How can a small protein cover a surface that is oily in some places and polar in others? Burying nonpolar side chains releases water, but burying a polar group is costly unless it finds a partner. This site, on a bacterial Mur ligase N-terminal catalytic domain-containing protein, offers both kinds of chemistry across helices, strands and loops.

The target sequence is MVYAKIHFIAIGGAAMHNLAIDLHNRGFQITGSDDEIYEPSRTLLANKGLLPAEMGWFPEKITQDLDCVILGMHARVDNPELLKAQALGIKIYSYHHGSSYRQDHGRLHRVPHSRRCLEGSSATSG

The starting binder, a helical minibinder of 64 residues, is MKKEYDFSDEASQLIIKIIRYEEEGDEEKYDEIYEEFSKKFSEESFYNLFTNMKKIITDILKNR

Co-folded model of the target and the binder:
């Protein structure tokens, strides 16, 4: 079976290279682009065969056979790969801030039920 | 420089682990890694990284 083809715009970012490697390890077909990739991203991506052969942006990498594009946190809104993906109607995932939860700073995340029970026991003693 | 690398690299690695332990139902490991994260990074960082990465991974896994 051929798994989904996923292209990362700005694959070298801290969050993005870790996500890309995780998806690669799950069996997905990963490609990516970036204009600069620093360590440790560079070595980690290279070890998985995910380091782009050439730095830069290449709209020709964006083709209809991509199942989705993942937009790195610092990719610009005028990135030529992004514009191509939008023009082709390819599904784009982007990193977003969870602004709807900022109203209640004490509940920015879900705490596991077992953790709450454990903390109740420990916190009352400590 | 605070770190020789992007400081969110460690945060992202911890989030990937948390997502995997959640998938496996390993509540003990989930809580352990969450505590490690909270010692170094903010709740806001956790929310932003966790929800974004989990949404992306979950959607992709649902599609194959």

No experiment stands behind these structures or outcomes; all are predictions. Each candidate is made from the running best and compared with it.

Q: What does S12M do in the binder's first helix?

A: It is strongly disfavored by the calculation. Binder Ser12 rests against target Asn18, whereas the methionine version has no reliable predicted placement. The longer side chain may not fit, and the starting design stays.

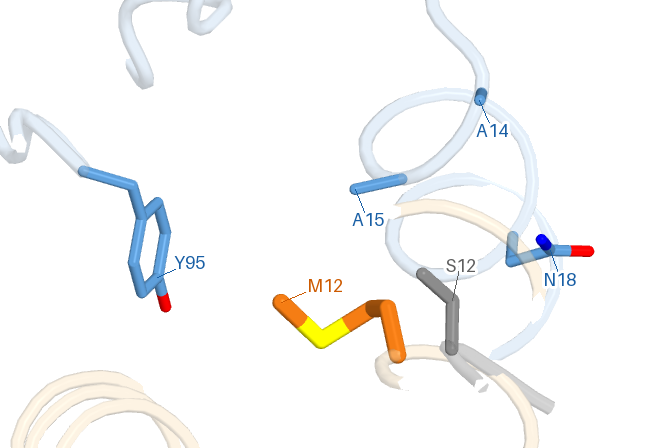
S12M near target Ala14, Ala15, Asn18 and Tyr95, with the old side chain gray, the new one orange and target residues blue. The close-ups each come from a single predicted structure, whose polar contacts are dashed; the text follows the consensus of the predictions, so the two can differ.

Q: How does D9N, in the same helix, fare?

A: The calculation favors it, making it the running best. Binder Asn9 keeps the aspartate's hydrogen bonds to target His17 and Asn18, but gives up packing against His17 and Pro40 and a backbone bond to Asn18. The binder shifts, and its Tyr5 meets target Ala14. A neutral amide plausibly supplies the hydrogen bonds without the cost of partly burying a charge.

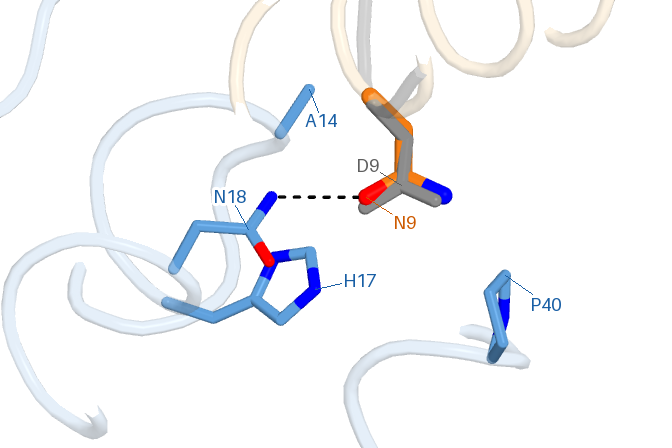
D9N beside target Ala14, His17, Asn18 and Pro40.

Q: What about Q13E with E22Q, both in the first helix?

A: The calculation is indifferent, and neither is kept. Binder residue 13 only grazes target Asn18 and Leu44 in either form, while Gln22 brushes target Glu119 where the glutamate had no lasting partner. Such peripheral positions probably feel a change of charge only weakly.

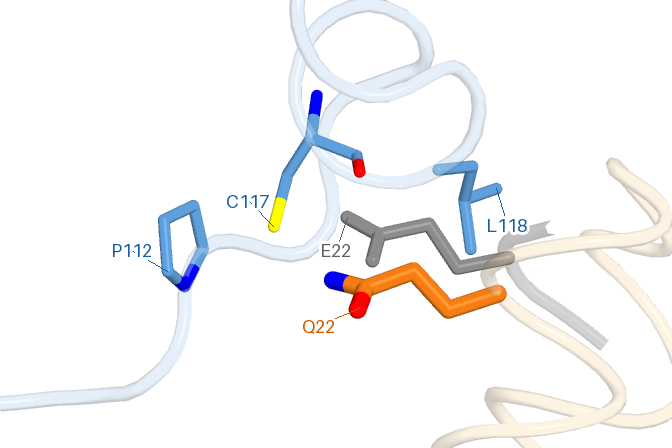
E22Q with target Pro112, Cys117 and Leu118.

Q: What happens with Y47K in the third helix?

A: The prediction is about level, so tyrosine stays. Binder Tyr47 lies against target His109, while lysine finds no stable contact and the binder repositions. The ring's contact appears dispensable.

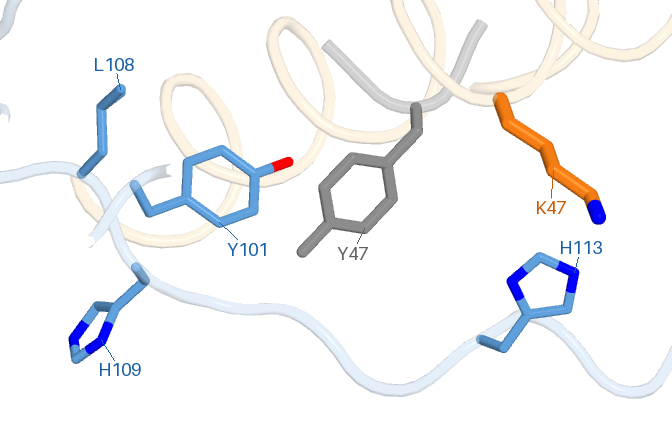
Y47K near target Tyr101, Leu108, His109 and His113.

Q: How do Y5L in the first helix and I56Y in the third work together?

A: The pair is heavily disfavored and is dropped. Binder Tyr5 had touched target Ala14, His17 and Pro40 and hydrogen-bonded to Ser41, while binder Ile56 sat against target Leu19 and Tyr93. No dependable complex is now predicted. Leucine cannot make those side-chain hydrogen bonds and tyrosine may crowd position 56, but either change could be responsible.

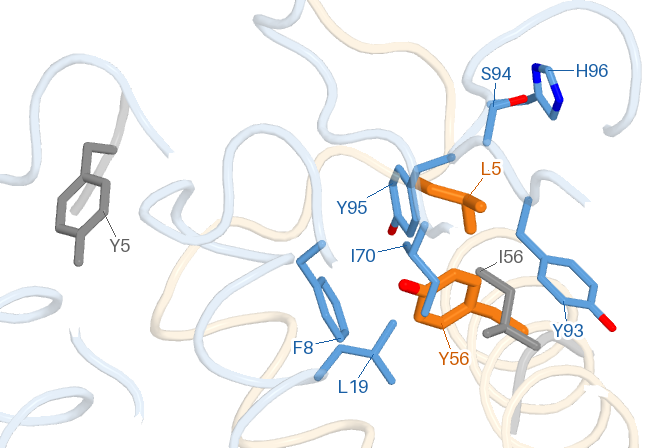
Y5L and I56Y overlaid on the earlier pose, with target Leu19, Ile70, Tyr93 and Tyr95.

Q: And S12A in the first helix with Y47R in the third?

A: Neither favored nor disfavored, this candidate is set aside. Binder Ala12 keeps serine's contact with target Asn18 but not Ala15, and Arg47 skims target Tyr101 instead of resting on His109. The binder shifts, and its Tyr5 leaves target Ala14 and Pro40. Position 12 seems to need smallness more than a hydroxyl.

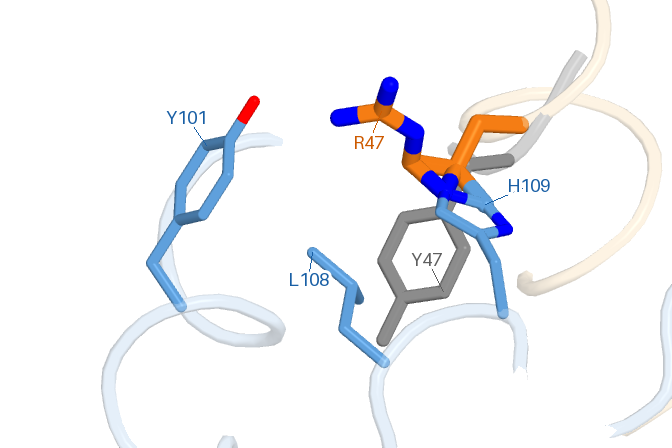
Y47R near target Tyr101, Leu108 and His109.

Q: What comes of N52L with L61E, both in the third helix?

A: The result is roughly a tie, and the running best stands. Binder Leu52 still touches target Tyr95 but loses asparagine's hydrogen bond to the His96 backbone. Binder Glu61 stays against target Phe28 and adds a salt bridge to Arg26 as the pose moves. Gains and losses may cancel.

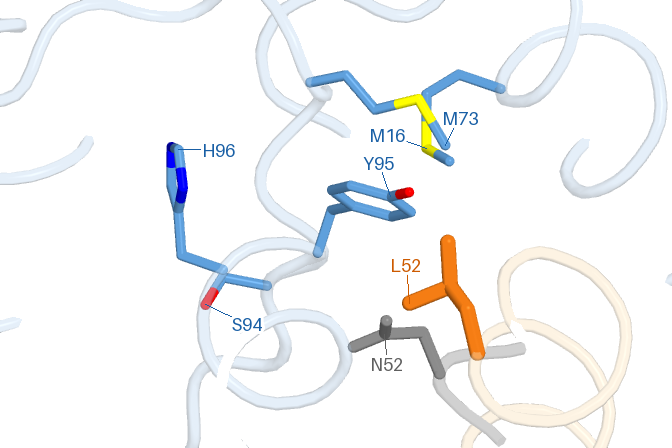
N52L among target Met73, Ser94, Tyr95 and His96.

Q: How does the first helix take Q13A with E23P?

A: The calculation disfavors the pair by a wide margin, and it is discarded. Binder residue 13 goes from a faint touch on target Asn18 and Leu44 to Asn18 alone, while Pro23 loses glutamate's salt bridge to target Arg26. Proline also lacks the backbone hydrogen that a helix uses, making it the likelier cause, though it is not tried alone.

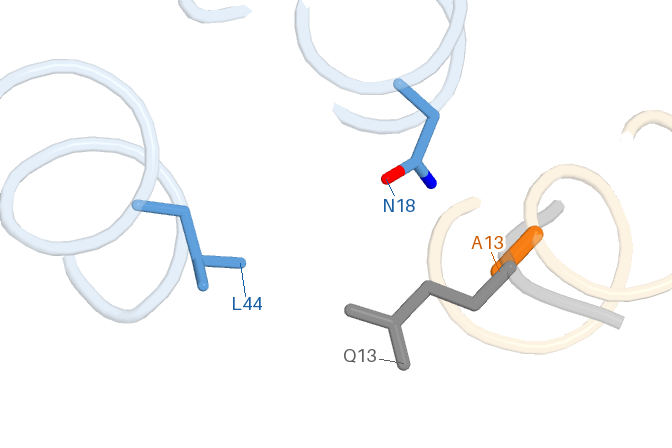
Q13A beside target Asn18 and Leu44.

Q: What does E22R do in the first helix?

A: It makes no appreciable difference and is not kept. Unlike the unpartnered glutamate, binder Arg22 leans on target Leu118 and hydrogen-bonds to its backbone. The pose shifts, however, and binder Asn48 leaves target His97. An added contact need not bring a net gain.

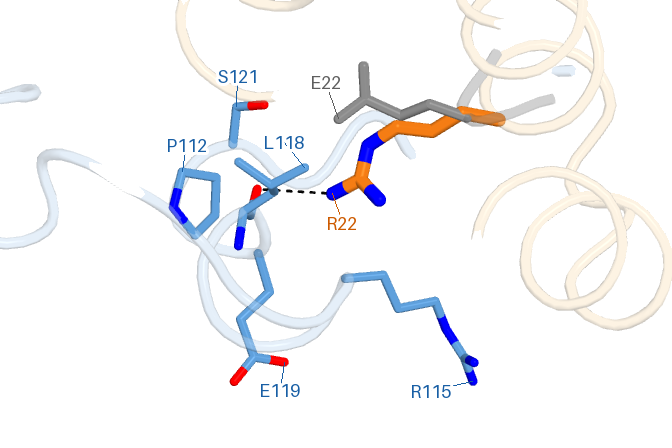
E22R near target Arg115, Leu118 and Glu119.

Q: What about F7E in the first helix with M53N in the third?

A: This pair is favored by the calculation and becomes the running best. Binder residue 7 has no lasting target contact in either form. Binder Met53 had rested on target Ala15, whereas Asn53 hydrogen-bonds to target Tyr95. That bond is a plausible benefit, but Glu7 could act through the binder's own structure, so the credit cannot be divided.

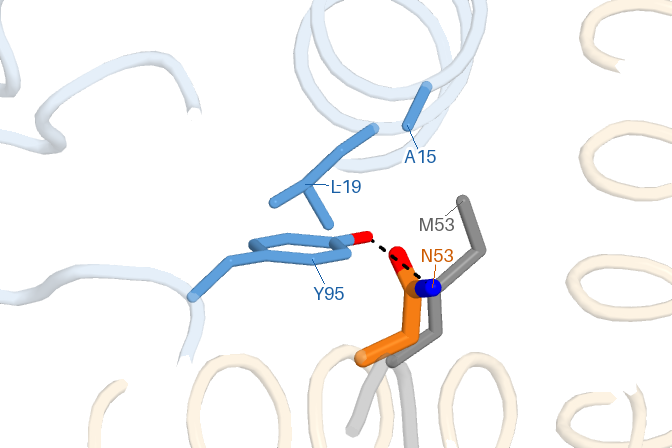
M53N with target Ala15, Leu19 and Tyr95.

Q: How does S12M fare in this new background?

A: Once more it is strongly disfavored, and serine stays. Binder Ser12 nestles against target Ala15 and Asn18, and methionine leaves the complex without a trustworthy predicted arrangement. The repeat supports the idea that space here is tight.

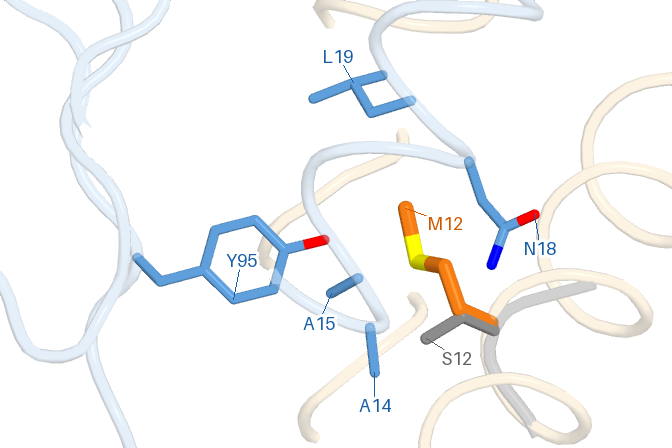
S12M overlaid on the earlier pose, near target Ala14, Ala15, Asn18 and Leu19.

Q: What follows from D31S in the second helix?

A: The calculation shows no real preference, so aspartate remains. Binder Asp31 touches target Pro112 and His113, and the shorter serine holds neither. Binder Phe46 gains contact with target Val111, which may compensate.

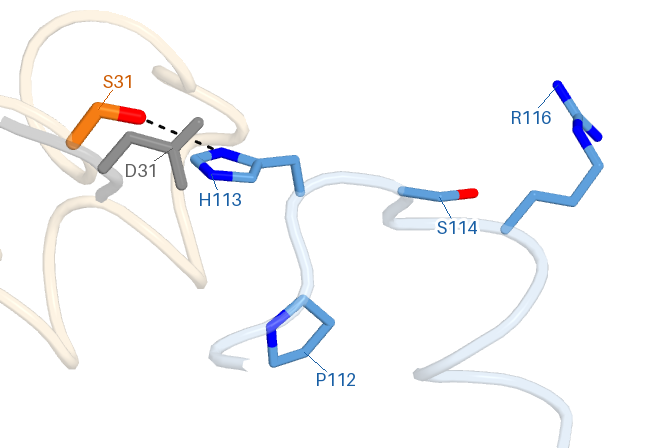
D31S beside target Pro112, His113 and Ser114.

Q: What is the effect of N48F in the third helix?

A: It is favored, and is carried forward as the running best. Binder Asn48 hydrogen-bonds to the backbone of target Gly98, whereas Phe48 settles against target Met73, Tyr95, His96 and His97. A broad ring suits methionine and aromatic neighbors, and covering them probably outweighs the lost bond.

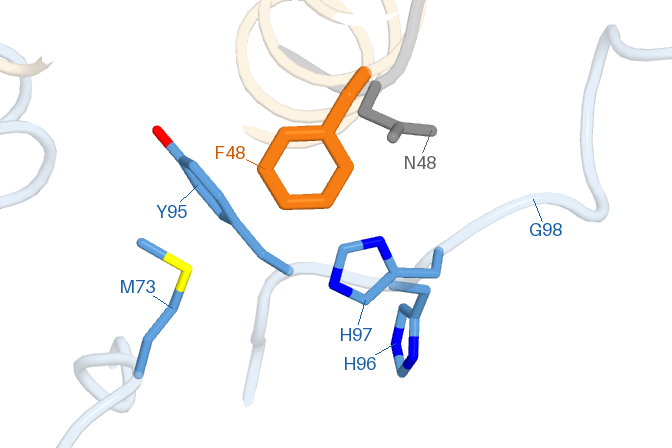
N48F among target Met73, Tyr95, His96, His97 and Gly98.

Q: How does Y34F fare in the second helix?

A: The outcome is essentially unchanged, and tyrosine is retained. Without its hydroxyl, the binder's ring touches target His109 instead of Val111, and binder Glu43 loses its salt bridge to target Arg110. This loop seems to accept more than one arrangement.

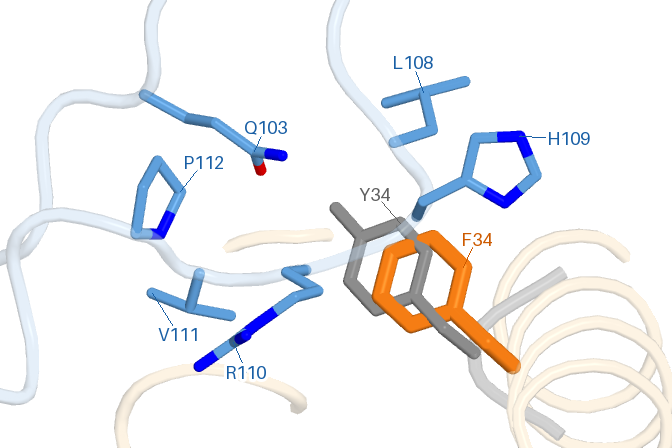
Y34F near target His109, Arg110, Val111 and Pro112.

Q: What does I60D do in the third helix?

A: The calculation disfavors it sharply, so isoleucine stays. Binder Ile60 fits among target Ile6, Leu23, Phe28 and Cys68, and with aspartate no credible docking is predicted. A carboxylate in this nonpolar pocket would presumably shed its water without finding a charged partner.

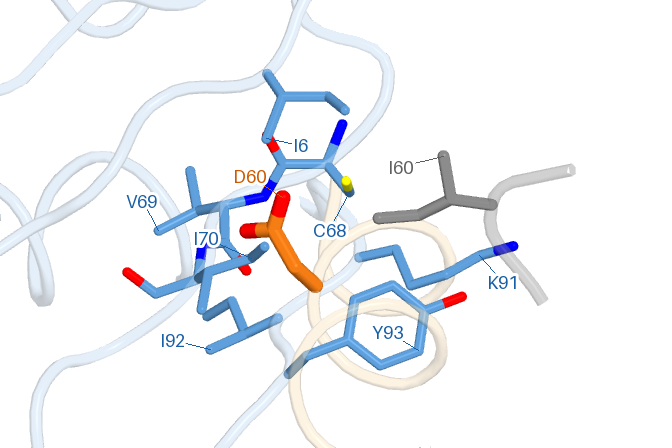
I60D overlaid on the earlier pose, with target Ile6, Cys68, Ile70 and Tyr93.

Q: And F48N with K54F, both in the third helix?

A: Together they are disfavored and are not kept. The binder's ring at 48 had covered target Met73, Tyr95, His96 and His97, while asparagine only grazes His96, His97 and Gly98. Binder Phe54 loses lysine's faint touch on target Leu118. Removing the ring likely matters most, given N48F alone, though K54F may contribute.

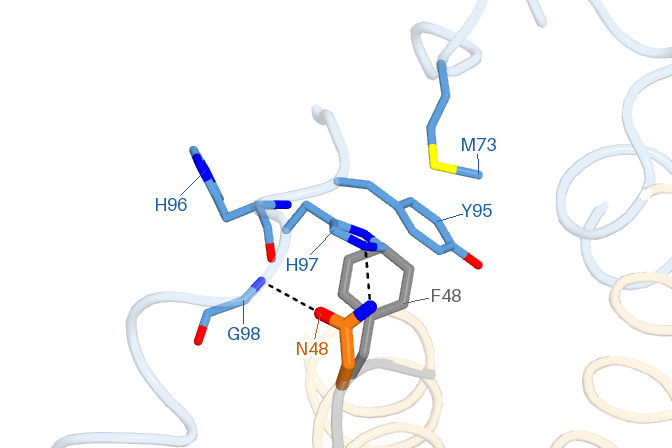
F48N among target Met73, Tyr95, His96, His97 and Gly98.

Q: What happens with D31E in the second helix and Y47M in the third?

A: The candidate comes out about even, leaving the running best in place. Binder Glu31 loses the hydrogen bond that aspartate makes to target His113 in this model. Binder Met47 keeps tyrosine's contact with target Tyr101 and also reaches His105. Both positions again look permissive.

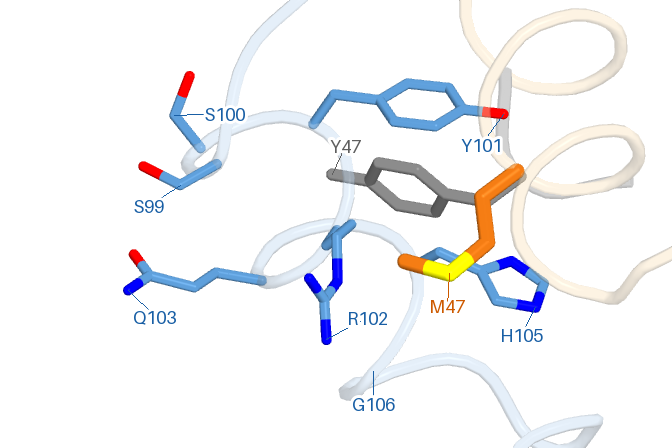
Y47M near target Tyr101, Arg102 and His105.

Q: How does I16K fare in the first helix?

A: It is disfavored by the calculation, and isoleucine is retained. Binder Ile16 lies across target Asn18, Leu19 and Asp22. Lysine hydrogen-bonds to Asn18 and still touches Asp22 but leaves Leu19, and binder Ser12 parts from target Ala15. The polar gain apparently does not repay the lost nonpolar fit.

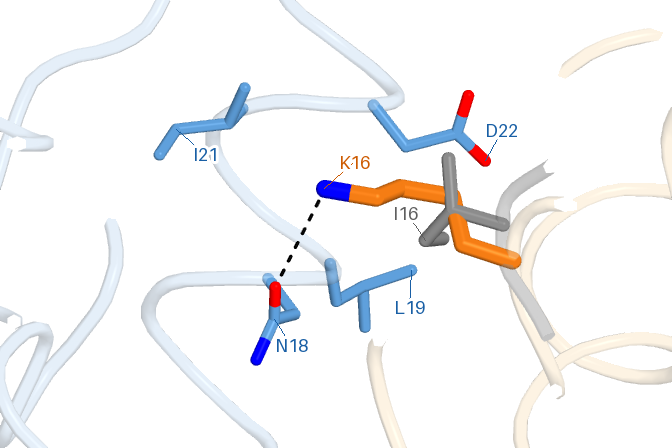
I16K beside target Asn18, Leu19, Ile21 and Asp22.

The overall best carries F7E, D9N, N48F and M53N. The calculation strongly favors it over the start and models its interface with confidence.

Its sequence is MKKEYDESNEASQLIIKIIRYEEEGDEEKYDEIYEEFSKKFSEESFYFLFTNNKKIITDILKNR

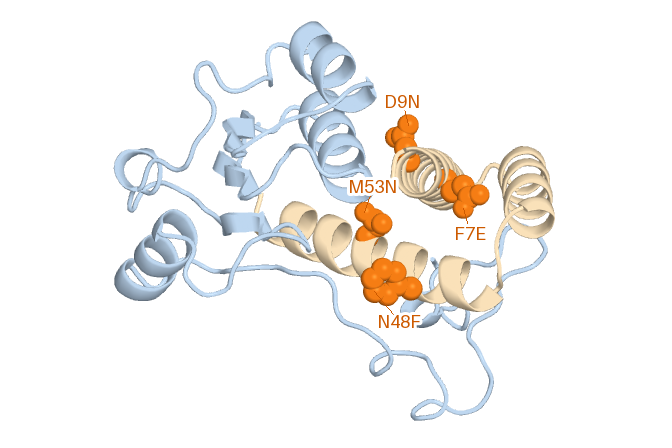
The final complex, with the target pale blue, the binder pale orange and side chains that differ from the start as orange spheres.

Q: What does this target want from a binder?

A: Along the binder's first helix, the predictions favor neutral Asn9 for hydrogen bonds to target His17 and Asn18, a small residue at 12, and nonpolar Ile16 against target Leu19. Binder Tyr5 bonds to target Ser41, and binder Arg20 and Glu23 pair with target Asp22 and Arg26, although none of these is changed alone.

Along the third helix, they favor an aromatic ring at binder 48 against target Met73 and Tyr95 to His97, and nonpolar Ile60 in the pocket of target Ile6, Leu23, Phe28 and Cys68. Binder Ile56 extends that nonpolar face toward target Leu19 and Ile70. Binder Asn53, bonded to target Tyr95, is favored in combination with Glu7.

Binder positions 22, 31, 34 and 47 tolerate the replacements tried. The predictions argue against bulk at 12, lysine at 16 and aspartate at 60 and, with the cause less certain, against proline at 23 and the pairing of Y5L with I56Y.